# Side-chain changes in a minibinder against endoribonuclease YbeY

The starting design is a 94-residue helical minibinder modelled against YbeY, an endoribonuclease from Alphaproteobacteria. All structures and binding effects described here come from computation, and none is a laboratory measurement.

Target sequence: MAKAALAAAVDVLALEIGEPPELSLVFTDDAHIRELNAAWRDKDKPTNVLSFPLVAMEPGAPLPPMLGDIVLACETVGREAEAEEKPFEHHLAHLIVHGFLHLLGYDHETDQQAGEMEGIERRVLAELAIPDPYR

Starting design: QRAAEIRKFWRFLLGQFSSEEELERFYRFLREVRRRLLEKLARRDDDDDDAEEAFRKIMRELREDFGDDGGLFAPVFSEEGVEALKRMLMSART

The two are predicted to dock like this:
Amino acid sequence: MAKAALAAAVDVLALEIGEPPELSLVFTDDAHIRELNAAWRDKDKPTNVLSFPLVAMEPGAPLPPMLGDIVLACETVGREAEAEEKPFEHHLAHLIVHGFLHLLGYDHETDQQAGEMEGIERRVLAELAIPDPYR
Amino acid sequence: QRAAEIRKFWRFLLGQFSSEEELERFYRFLREVRRRLLEKLARRDDDDDDAEEAFRKIMRELREDFGDDGGLFAPVFSEEGVEALKRMLMSART
Repeated sequence: MAKAALAAAVDVLALEIGEPPELSLVFTDDAHIRELNAAWRDKDKPTNVLSFPLVAMEPGAPLPPMLGDIVLACETVGREAEAEEKPFEHHLAHLIVHGFLHLLGYDHETDQQAGEMEGIERRVLAELAIPDPYR
Repeated sequence: QRAAEIRKFWRFLLGQFSSEEELERFYRFLREVRRRLLEKLARRDDDDDDAEEAFRKIMRELREDFGDDGGLFAPVFSEEGVEALKRMLMSART
């Protein structure tokens, strides 16, 4: 699922991949991601995903050889998927895409930014036959 | 805060590495800083190692490994370079 989600994102964004960039996917537990969230964002609680860009990117910029890290808390992802009555794999794919877009410089601090980012996420998930997570 | 100033200095740092080999070495350096940060901060057992202190320790350690290669990394270890790296590498998004 992770590889398919990233490939779909590359397709949707029409990224030119000369040499594939490196990125790290880390699947971990709530305790580990809680410590990272506290240290990096001052929020002492678990979260479903954290993205750590290695490079200061803007959307649309050429891809550097290394993008950064995406860290996912499998326990939180599982609980959220169950609560929303969706397959674990669908929720995981969405969060991988979400984290990947952060590595590329997308964000959601304004309504316009959120709309753009969510629109890309919907298109990527549609290529994977995953229902729209935003309804 | 000056996001535009950070990006300008980031482009300056990248410009110091003129060959593919030099750029690859710089990206290996960045990956190593990030790896050590994630490892140190994920293993917090007390309050003494905040994120900035951990970053400074890591930069001092890596200066010994990277700082003597003919000055290639001198701009990276300058006051401006360390600050730009801190601001870039210490950000996380959710």

The binder's first, second and fourth helices lie against a target strand and loop running from Phe52 to Glu58. The second helix also covers target Trp40 and Met66, while the binder's C-terminal tail pairs with the backbone of target Ser51 and ends beside target His102 and His108. Each variant is compared with the parent sequence, meaning the best design up to that point.

1. Binder Tyr27 is mutated to Leu and Thr94 to Ala. Tyr27 rests on target Val55, Pro64, Pro65 and Met66. Thr94 lies against target Arg41 and hydrogen-bonds to Thr47, the Val49 backbone and, through its own backbone, His102 and His108. The model suggests that the pair lowers affinity, and the parent stays. No reliable pose emerges. Both replacements are smaller, so lost packing at either site is a possible cause.

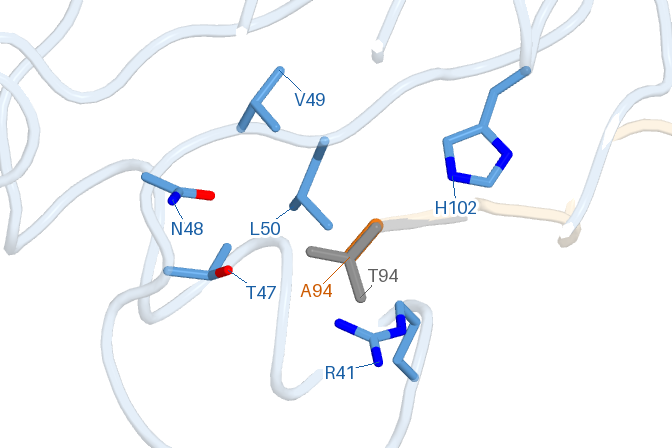
Thr94 to Ala near target Arg41, Thr47, Val49 and His102, with the old side chain gray, the new one orange and target residues blue. These views use one predicted model apiece and draw its polar contacts as dashes; only those that persist from model to model count as bonds in the text.

2. Consider Met88 to Gln with Arg93 to Tyr. Met88 packs against target Val55 and Ala56, while Arg93 pairs with the Ser51 backbone, touches His102 and forms a salt bridge with Asp107. Predicted affinity is raised, and both mutations enter the parent sequence. Gln88 retains the packing, extends it to target Leu54 and hydrogen-bonds to the backbone of Pro53 and Val55. Tyr93 gives up the salt bridge but keeps its other contacts and adds target Pro53. An amide satisfying exposed backbone and a ring resting on proline are both plausible gains, though their contributions cannot be separated.

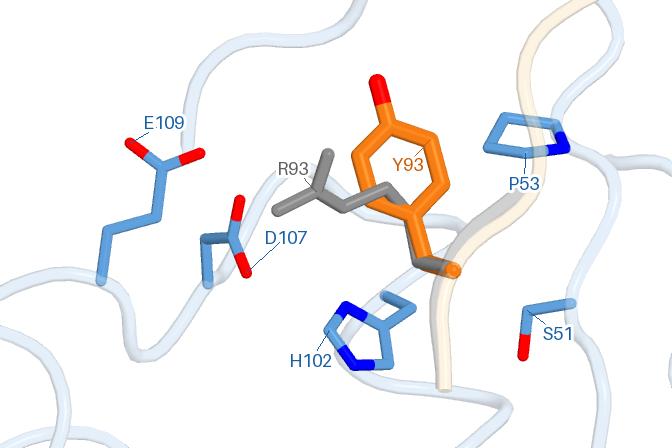
Arg93 to Tyr beside target Ser51, Pro53, His102 and Asp107.

3. The next variant changes Trp10 to Val and Leu89 to Phe. Trp10 covers target Val55 and Ala56, and Leu89 touches Leu54 while its backbone hydrogen-bonds to Trp40. Under these mutations the interface is predicted to weaken, so neither is kept. The binder's placement becomes uncertain. A rigid ring may fit poorly at position 89, although the smaller residue at position 10 could also contribute.

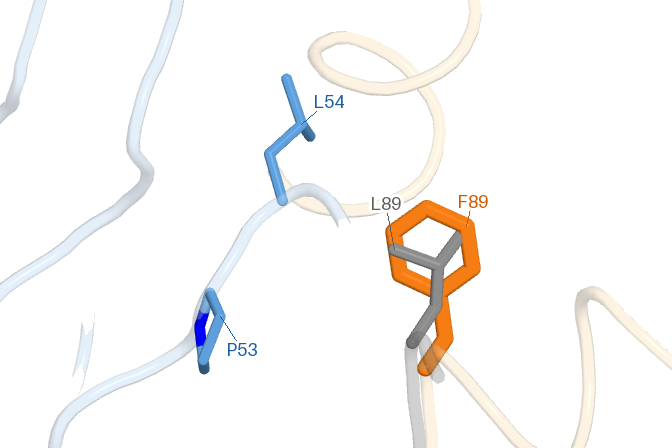
Leu89 to Phe near target Pro53 and Leu54.

4. Arg34 and Tyr93 both change to His. Arg34 packs on target Phe52, hydrogen-bonds to the Phe52 and Pro53 backbone and forms a salt bridge with Asp69. Tyr93 lies along target Ser51, Pro53 and His102. In this model, the variant appears worse at binding, and the parent is retained. His93 preserves the tyrosine's contacts. His34 touches target Phe52 and Leu54 and hydrogen-bonds to Asp69, but no longer bonds to the backbone, which may explain part of the decline. Binder Leu38 also loses contact with target Leu36.

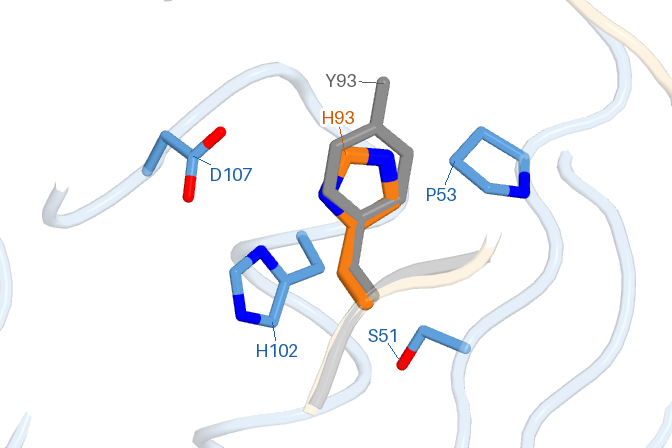
Tyr93 to His beside target Ser51, Pro53 and His102.

5. Arg34 is changed to Trp and Gln88 to Phe, replacing two side chains that hydrogen-bond to the target backbone between Phe52 and Val55. The combination seems unfavorable to predicted binding and is dropped. Trp34 packs broadly on target Trp40, Phe52, Leu54 and Asp69, also hydrogen-bonding to the last, and Phe88 spans Pro53 to Ala56. Neither bonds to the backbone, however. Binder Leu38 loses target Leu36 and Trp40, and Tyr27 loses Pro64, although Leu30 gains Met66. The extra bulk probably displaces neighbors while leaving polar groups unsatisfied.

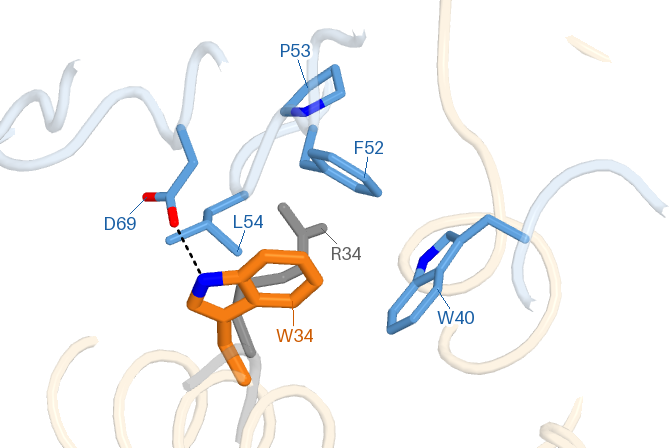
Arg34 to Trp among target Trp40, Phe52, Leu54 and Asp69.

6. Ser91 is mutated to Lys and Ala92 to Leu. Ser91 only grazes target Trp40 and Ser51 through Pro53, whereas Ala92 nestles among Trp40, Arg41 and Phe52. There is reason to expect much weaker binding, and the parent stands. The model cannot settle on a bound arrangement. The tail may have too little room here for larger side chains.

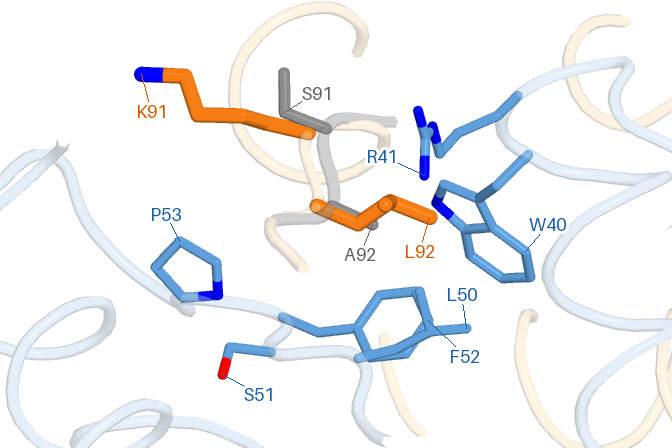
Ala92 to Leu and Ser91 to Lys near target Trp40, Arg41, Ser51 and Phe52.

7. This variant combines Leu37 to Phe with Arg43 to Met. Leu37 sits against target Trp40, and Arg43 makes only marginal contact with Glu35. The model suggests far lower affinity, and both mutations are discarded. No dependable complex is obtained. Phenylalanine may crowd the target's indole ring, or removing a positive charge near Glu35 may matter more than the light contact implies.

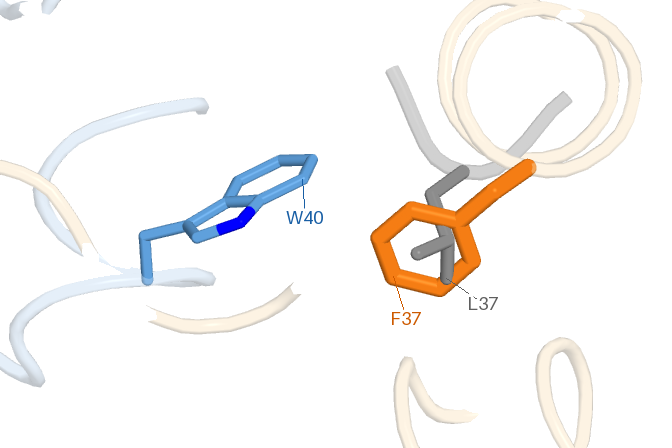
Leu37 to Phe next to target Trp40.

8. Consider Tyr27 to Ile with Tyr93 to Arg, which restores the starting residue at position 93. Tyr27 covers target Val55 and Pro64 through Met66, and Tyr93 packs against Pro53 and His102. Computed affinity is lowered relative to the parent, which remains in place. The pose is unresolved. As in variant 1, an aliphatic residue at position 27 accompanies a decline, hinting that this patch prefers a broad ring, but the reversal at position 93 could also be responsible.

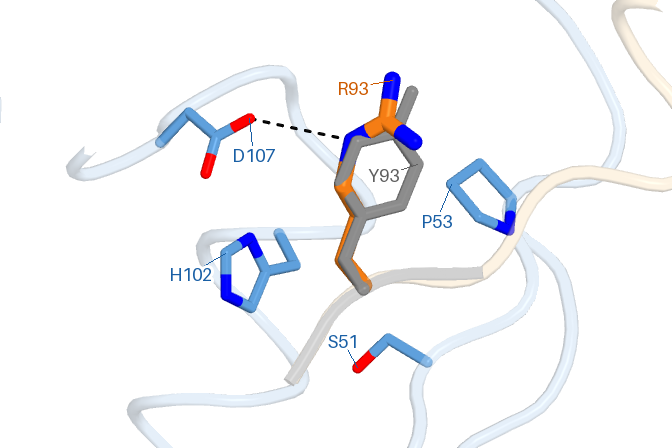
Tyr93 to Arg beside target Ser51, Pro53, His102 and Asp107.

9. Trp10 is changed to Ser and Thr94 to Val. Trp10 packs on target Val55 and Ala56, while Thr94 touches Arg41 and hydrogen-bonds to Thr47, Val49, His102 and His108. With these mutations the modelled interface becomes stronger, and both are carried forward. Ser10 hydrogen-bonds to the target Ala56 backbone, and binder Ile6 and Arg7 now reach that residue, suggesting a closer approach by the first helix. Gln88 leaves Ala56 and moves its backbone bonding from Pro53 and Val55 to Leu54. Val94 loses the bonds to target Thr47 and Val49 but keeps the remaining contacts, and its backbone gains a bond to His98. Threonine's hydroxyl thus appears dispensable, though either mutation could account for the gain.

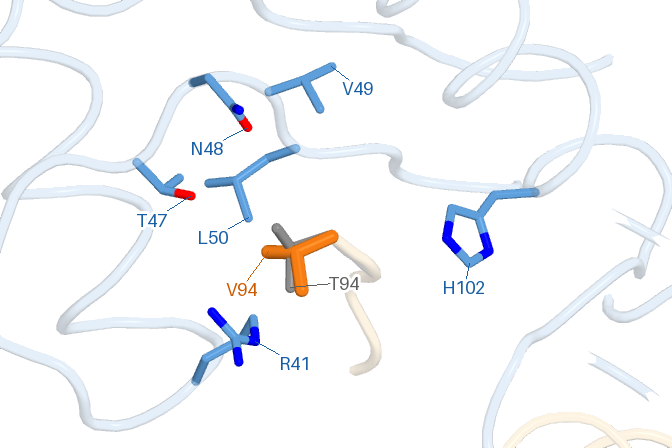
Thr94 to Val near target Arg41, Thr47, Val49 and His102.

10. Ser10 is mutated to Asp and Leu30 to Phe. Ser10 bonds to the backbone of target Ala56, and Leu30 rests on Leu54. In this model, the binder appears far worse at binding, so the parent is unchanged. Its position on the target is no longer well defined. Aspartate cannot donate a hydrogen bond as serine does and brings negative charge toward target Glu58, while phenylalanine may overfill the space beside Leu54.

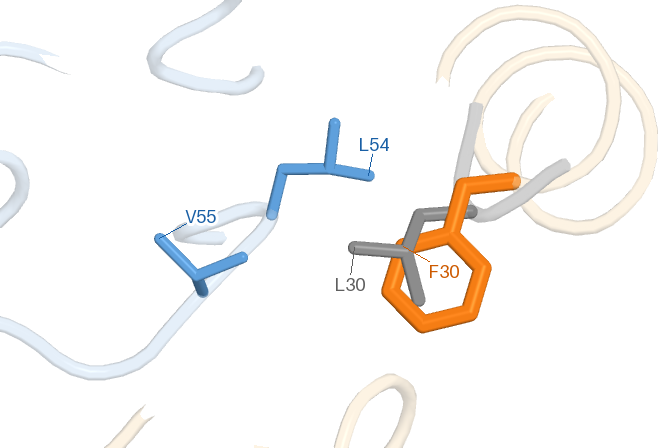
Leu30 to Phe near target Leu54 and Val55.

11. Leu37 changes to Met and Leu89 to Tyr. Leu37 packs against target Trp40, and Leu89 contacts Leu54 and, through its backbone, Trp40. The pair seems strongly unfavorable to predicted binding and is set aside. No trustworthy pose results. Together with variants 3 and 7, this suggests that leucine's compact, branched shape suits both sites, though neither is tested alone.

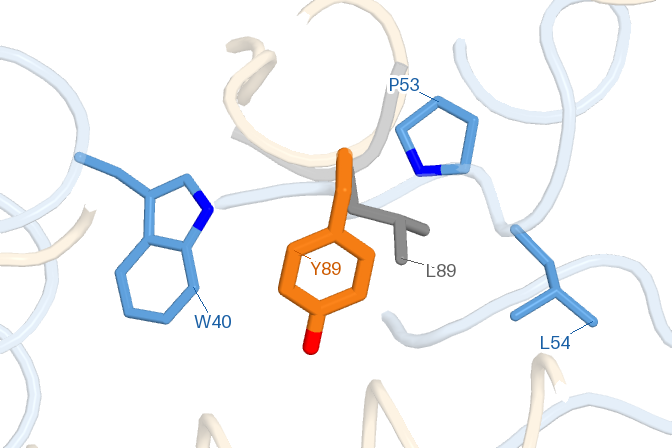
Leu89 to Tyr near target Trp40, Pro53 and Leu54.

12. Met90 is mutated to Glu and Ser91 to Asn. Met90 lies on target Trp40, and Ser91 brushes that residue and Ser51 through Pro53. Binding is expected to be much weaker, and the parent is kept. Glu90 hardly reaches Trp40, while Asn91 remains as peripheral as serine. Binder Tyr93 gains contact with target Asp107, but Ser10 stops packing on Ala56. Replacing nonpolar cover on the tryptophan with a charge is a likely cost.

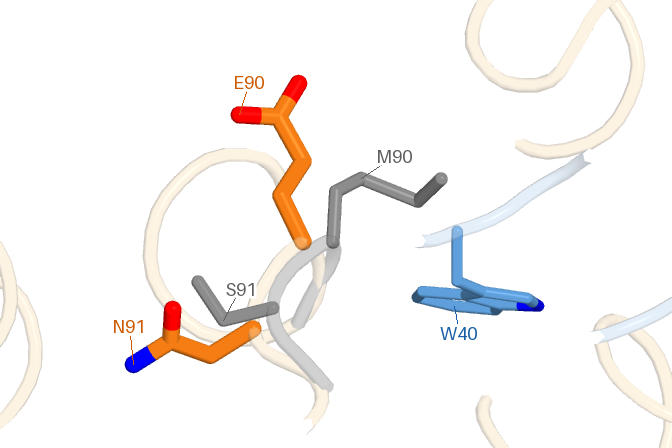
Ser91 to Asn and Met90 to Glu beside target Trp40.

13. This variant pairs Leu23 to Glu with Leu37 to Ala. Leu23 has no persistent contact with the target, whereas Leu37 touches Trp40. The model suggests a large fall in affinity, and neither mutation is adopted. Glu23 also stays off the interface, Ala37 still reaches target Trp40, and binder Ser10 loses its packing on Ala56. These contacts do little to explain so large a drop. Alanine may cover the ring less fully, or glutamate may disturb the binder's own fold.

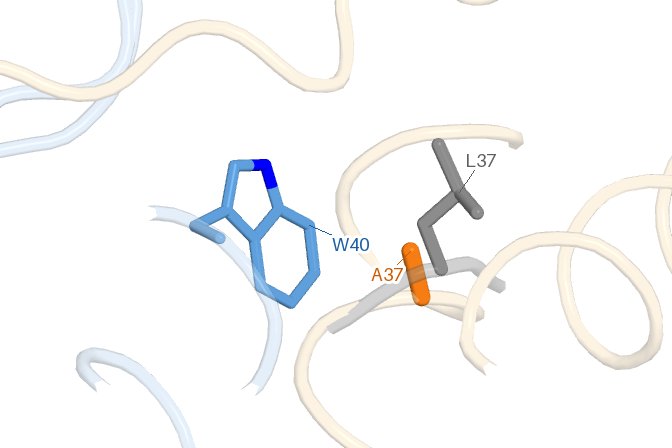
Leu37 to Ala next to target Trp40.

14. Consider Glu24 to Val with Ala92 to Glu. Glu24 skims target Pro65 and Met66, and Ala92 fits among Trp40, Arg41 and Phe52. Predicted affinity is sharply lowered, leaving the parent in place. Val24 makes no lasting target contact. Glu92 keeps alanine's neighbors and adds a salt bridge to target Arg41, and binder Tyr93 gains Asp107. The contact changes alone do not account for the loss, but confining a larger, charged group between aromatic residues may cost more than the salt bridge returns.

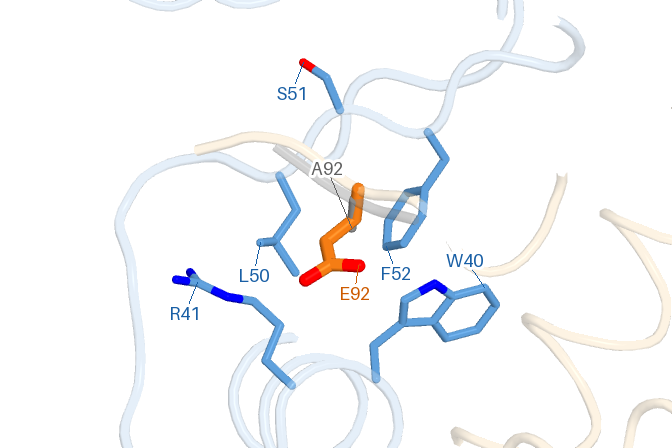
Ala92 to Glu among target Trp40, Arg41 and Phe52.

15. Arg34 is changed to Gln. The arginine packs on target Phe52 and Leu54, hydrogen-bonds to the Phe52 and Pro53 backbone and pairs with Asp69. Under this mutation the interface is predicted to strengthen, and Gln34 joins the parent sequence. Glutamine retains the packing and the bond to Phe52 but loses the Pro53 bond and the salt bridge. The gain belongs to this mutation alone, although no new contact explains it. A neutral amide may be easier to bury than arginine while still bonding to the backbone, which His34 and Trp34 do not do.

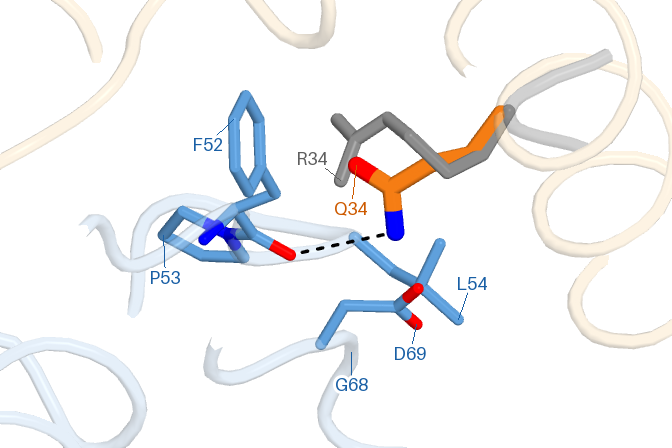
Arg34 to Gln near target Phe52, Pro53, Leu54 and Asp69.

16. Ala42 is mutated to Leu and Met90 to Lys. Ala42 lies at the fringe of target His32, Glu35 and Leu36, and Met90 packs against Trp40. In this model, the variant appears much worse at binding and is not retained. Leu42 packs on target His32 and Leu36, with a backbone bond to His32, while Lys90 only grazes Ala39 and Trp40. Binder Gln34 gains a bond to target Asp69 and Val94 touches Thr47, but Arg7 loses Met57 and Leu41 loses Ala39. As in variant 12, a charge at position 90 uncovers Trp40, which may outweigh the added contacts.

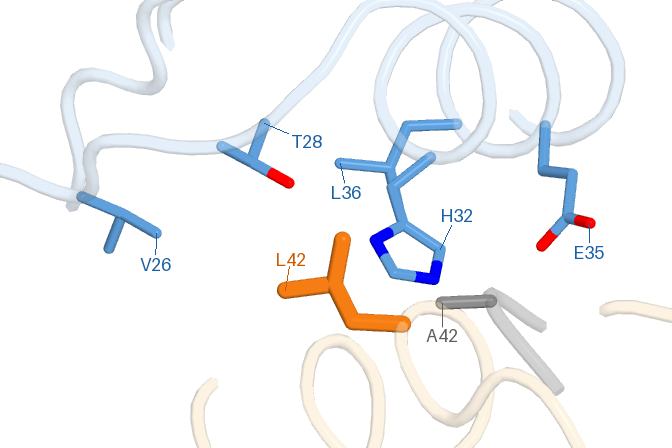
Ala42 to Leu near target His32, Glu35 and Leu36.

The best design overall is variant 15, which carries Trp10 to Ser, Arg34 to Gln, Met88 to Gln, Arg93 to Tyr and Thr94 to Val. It is predicted to bind far better than the starting design, with a confidently modelled interface.

Final design: QRAAEIRKFSRFLLGQFSSEEELERFYRFLREVQRRLLEKLARRDDDDDDAEEAFRKIMRELREDFGDDGGLFAPVFSEEGVEALKRQLMSAYV

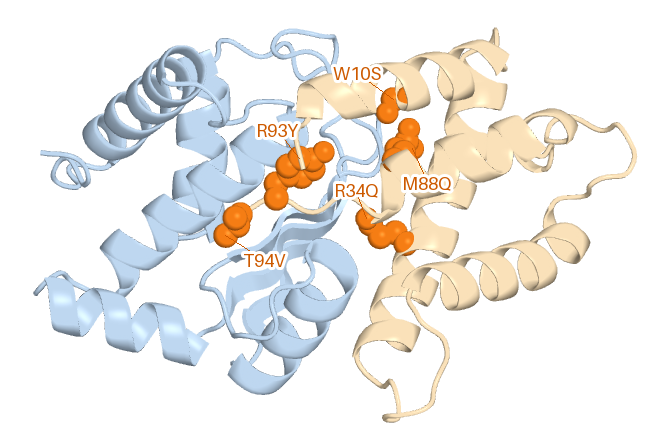
The final complex, with the target pale blue, the binder pale orange and side chains that differ from the start shown as orange spheres.

The predictions favor nonpolar cover for target Trp40, supplied by binder Leu37, Leu38, Leu41 and Met90, with a small Ala92 among target Trp40, Arg41 and Phe52. Along the target's Phe52 to Ala56 stretch, they favor neutral side chains that bond to the backbone, namely binder Ser10, Gln34 and Gln88, with Leu30 and Leu89 packing on target Leu54. Tyrosines at binder positions 27 and 93 suit the proline-containing surfaces, and the tail holds target Ser51 and the nearby histidines largely through its backbone, with valine at position 94. Binder Arg7 and Arg31 keep salt bridges to target Glu58 and Glu22, though neither is varied.

The predictions disfavor aromatic rings at binder positions 30, 34, 37, 88 and 89, charge at 10, 90 and 92, and enlargement at 91 and 92. Apart from Gln34, these preferences rest on paired mutations and remain tentative. Throughout, good fit and satisfied backbone groups appear to matter more than additional contacts or salt bridges.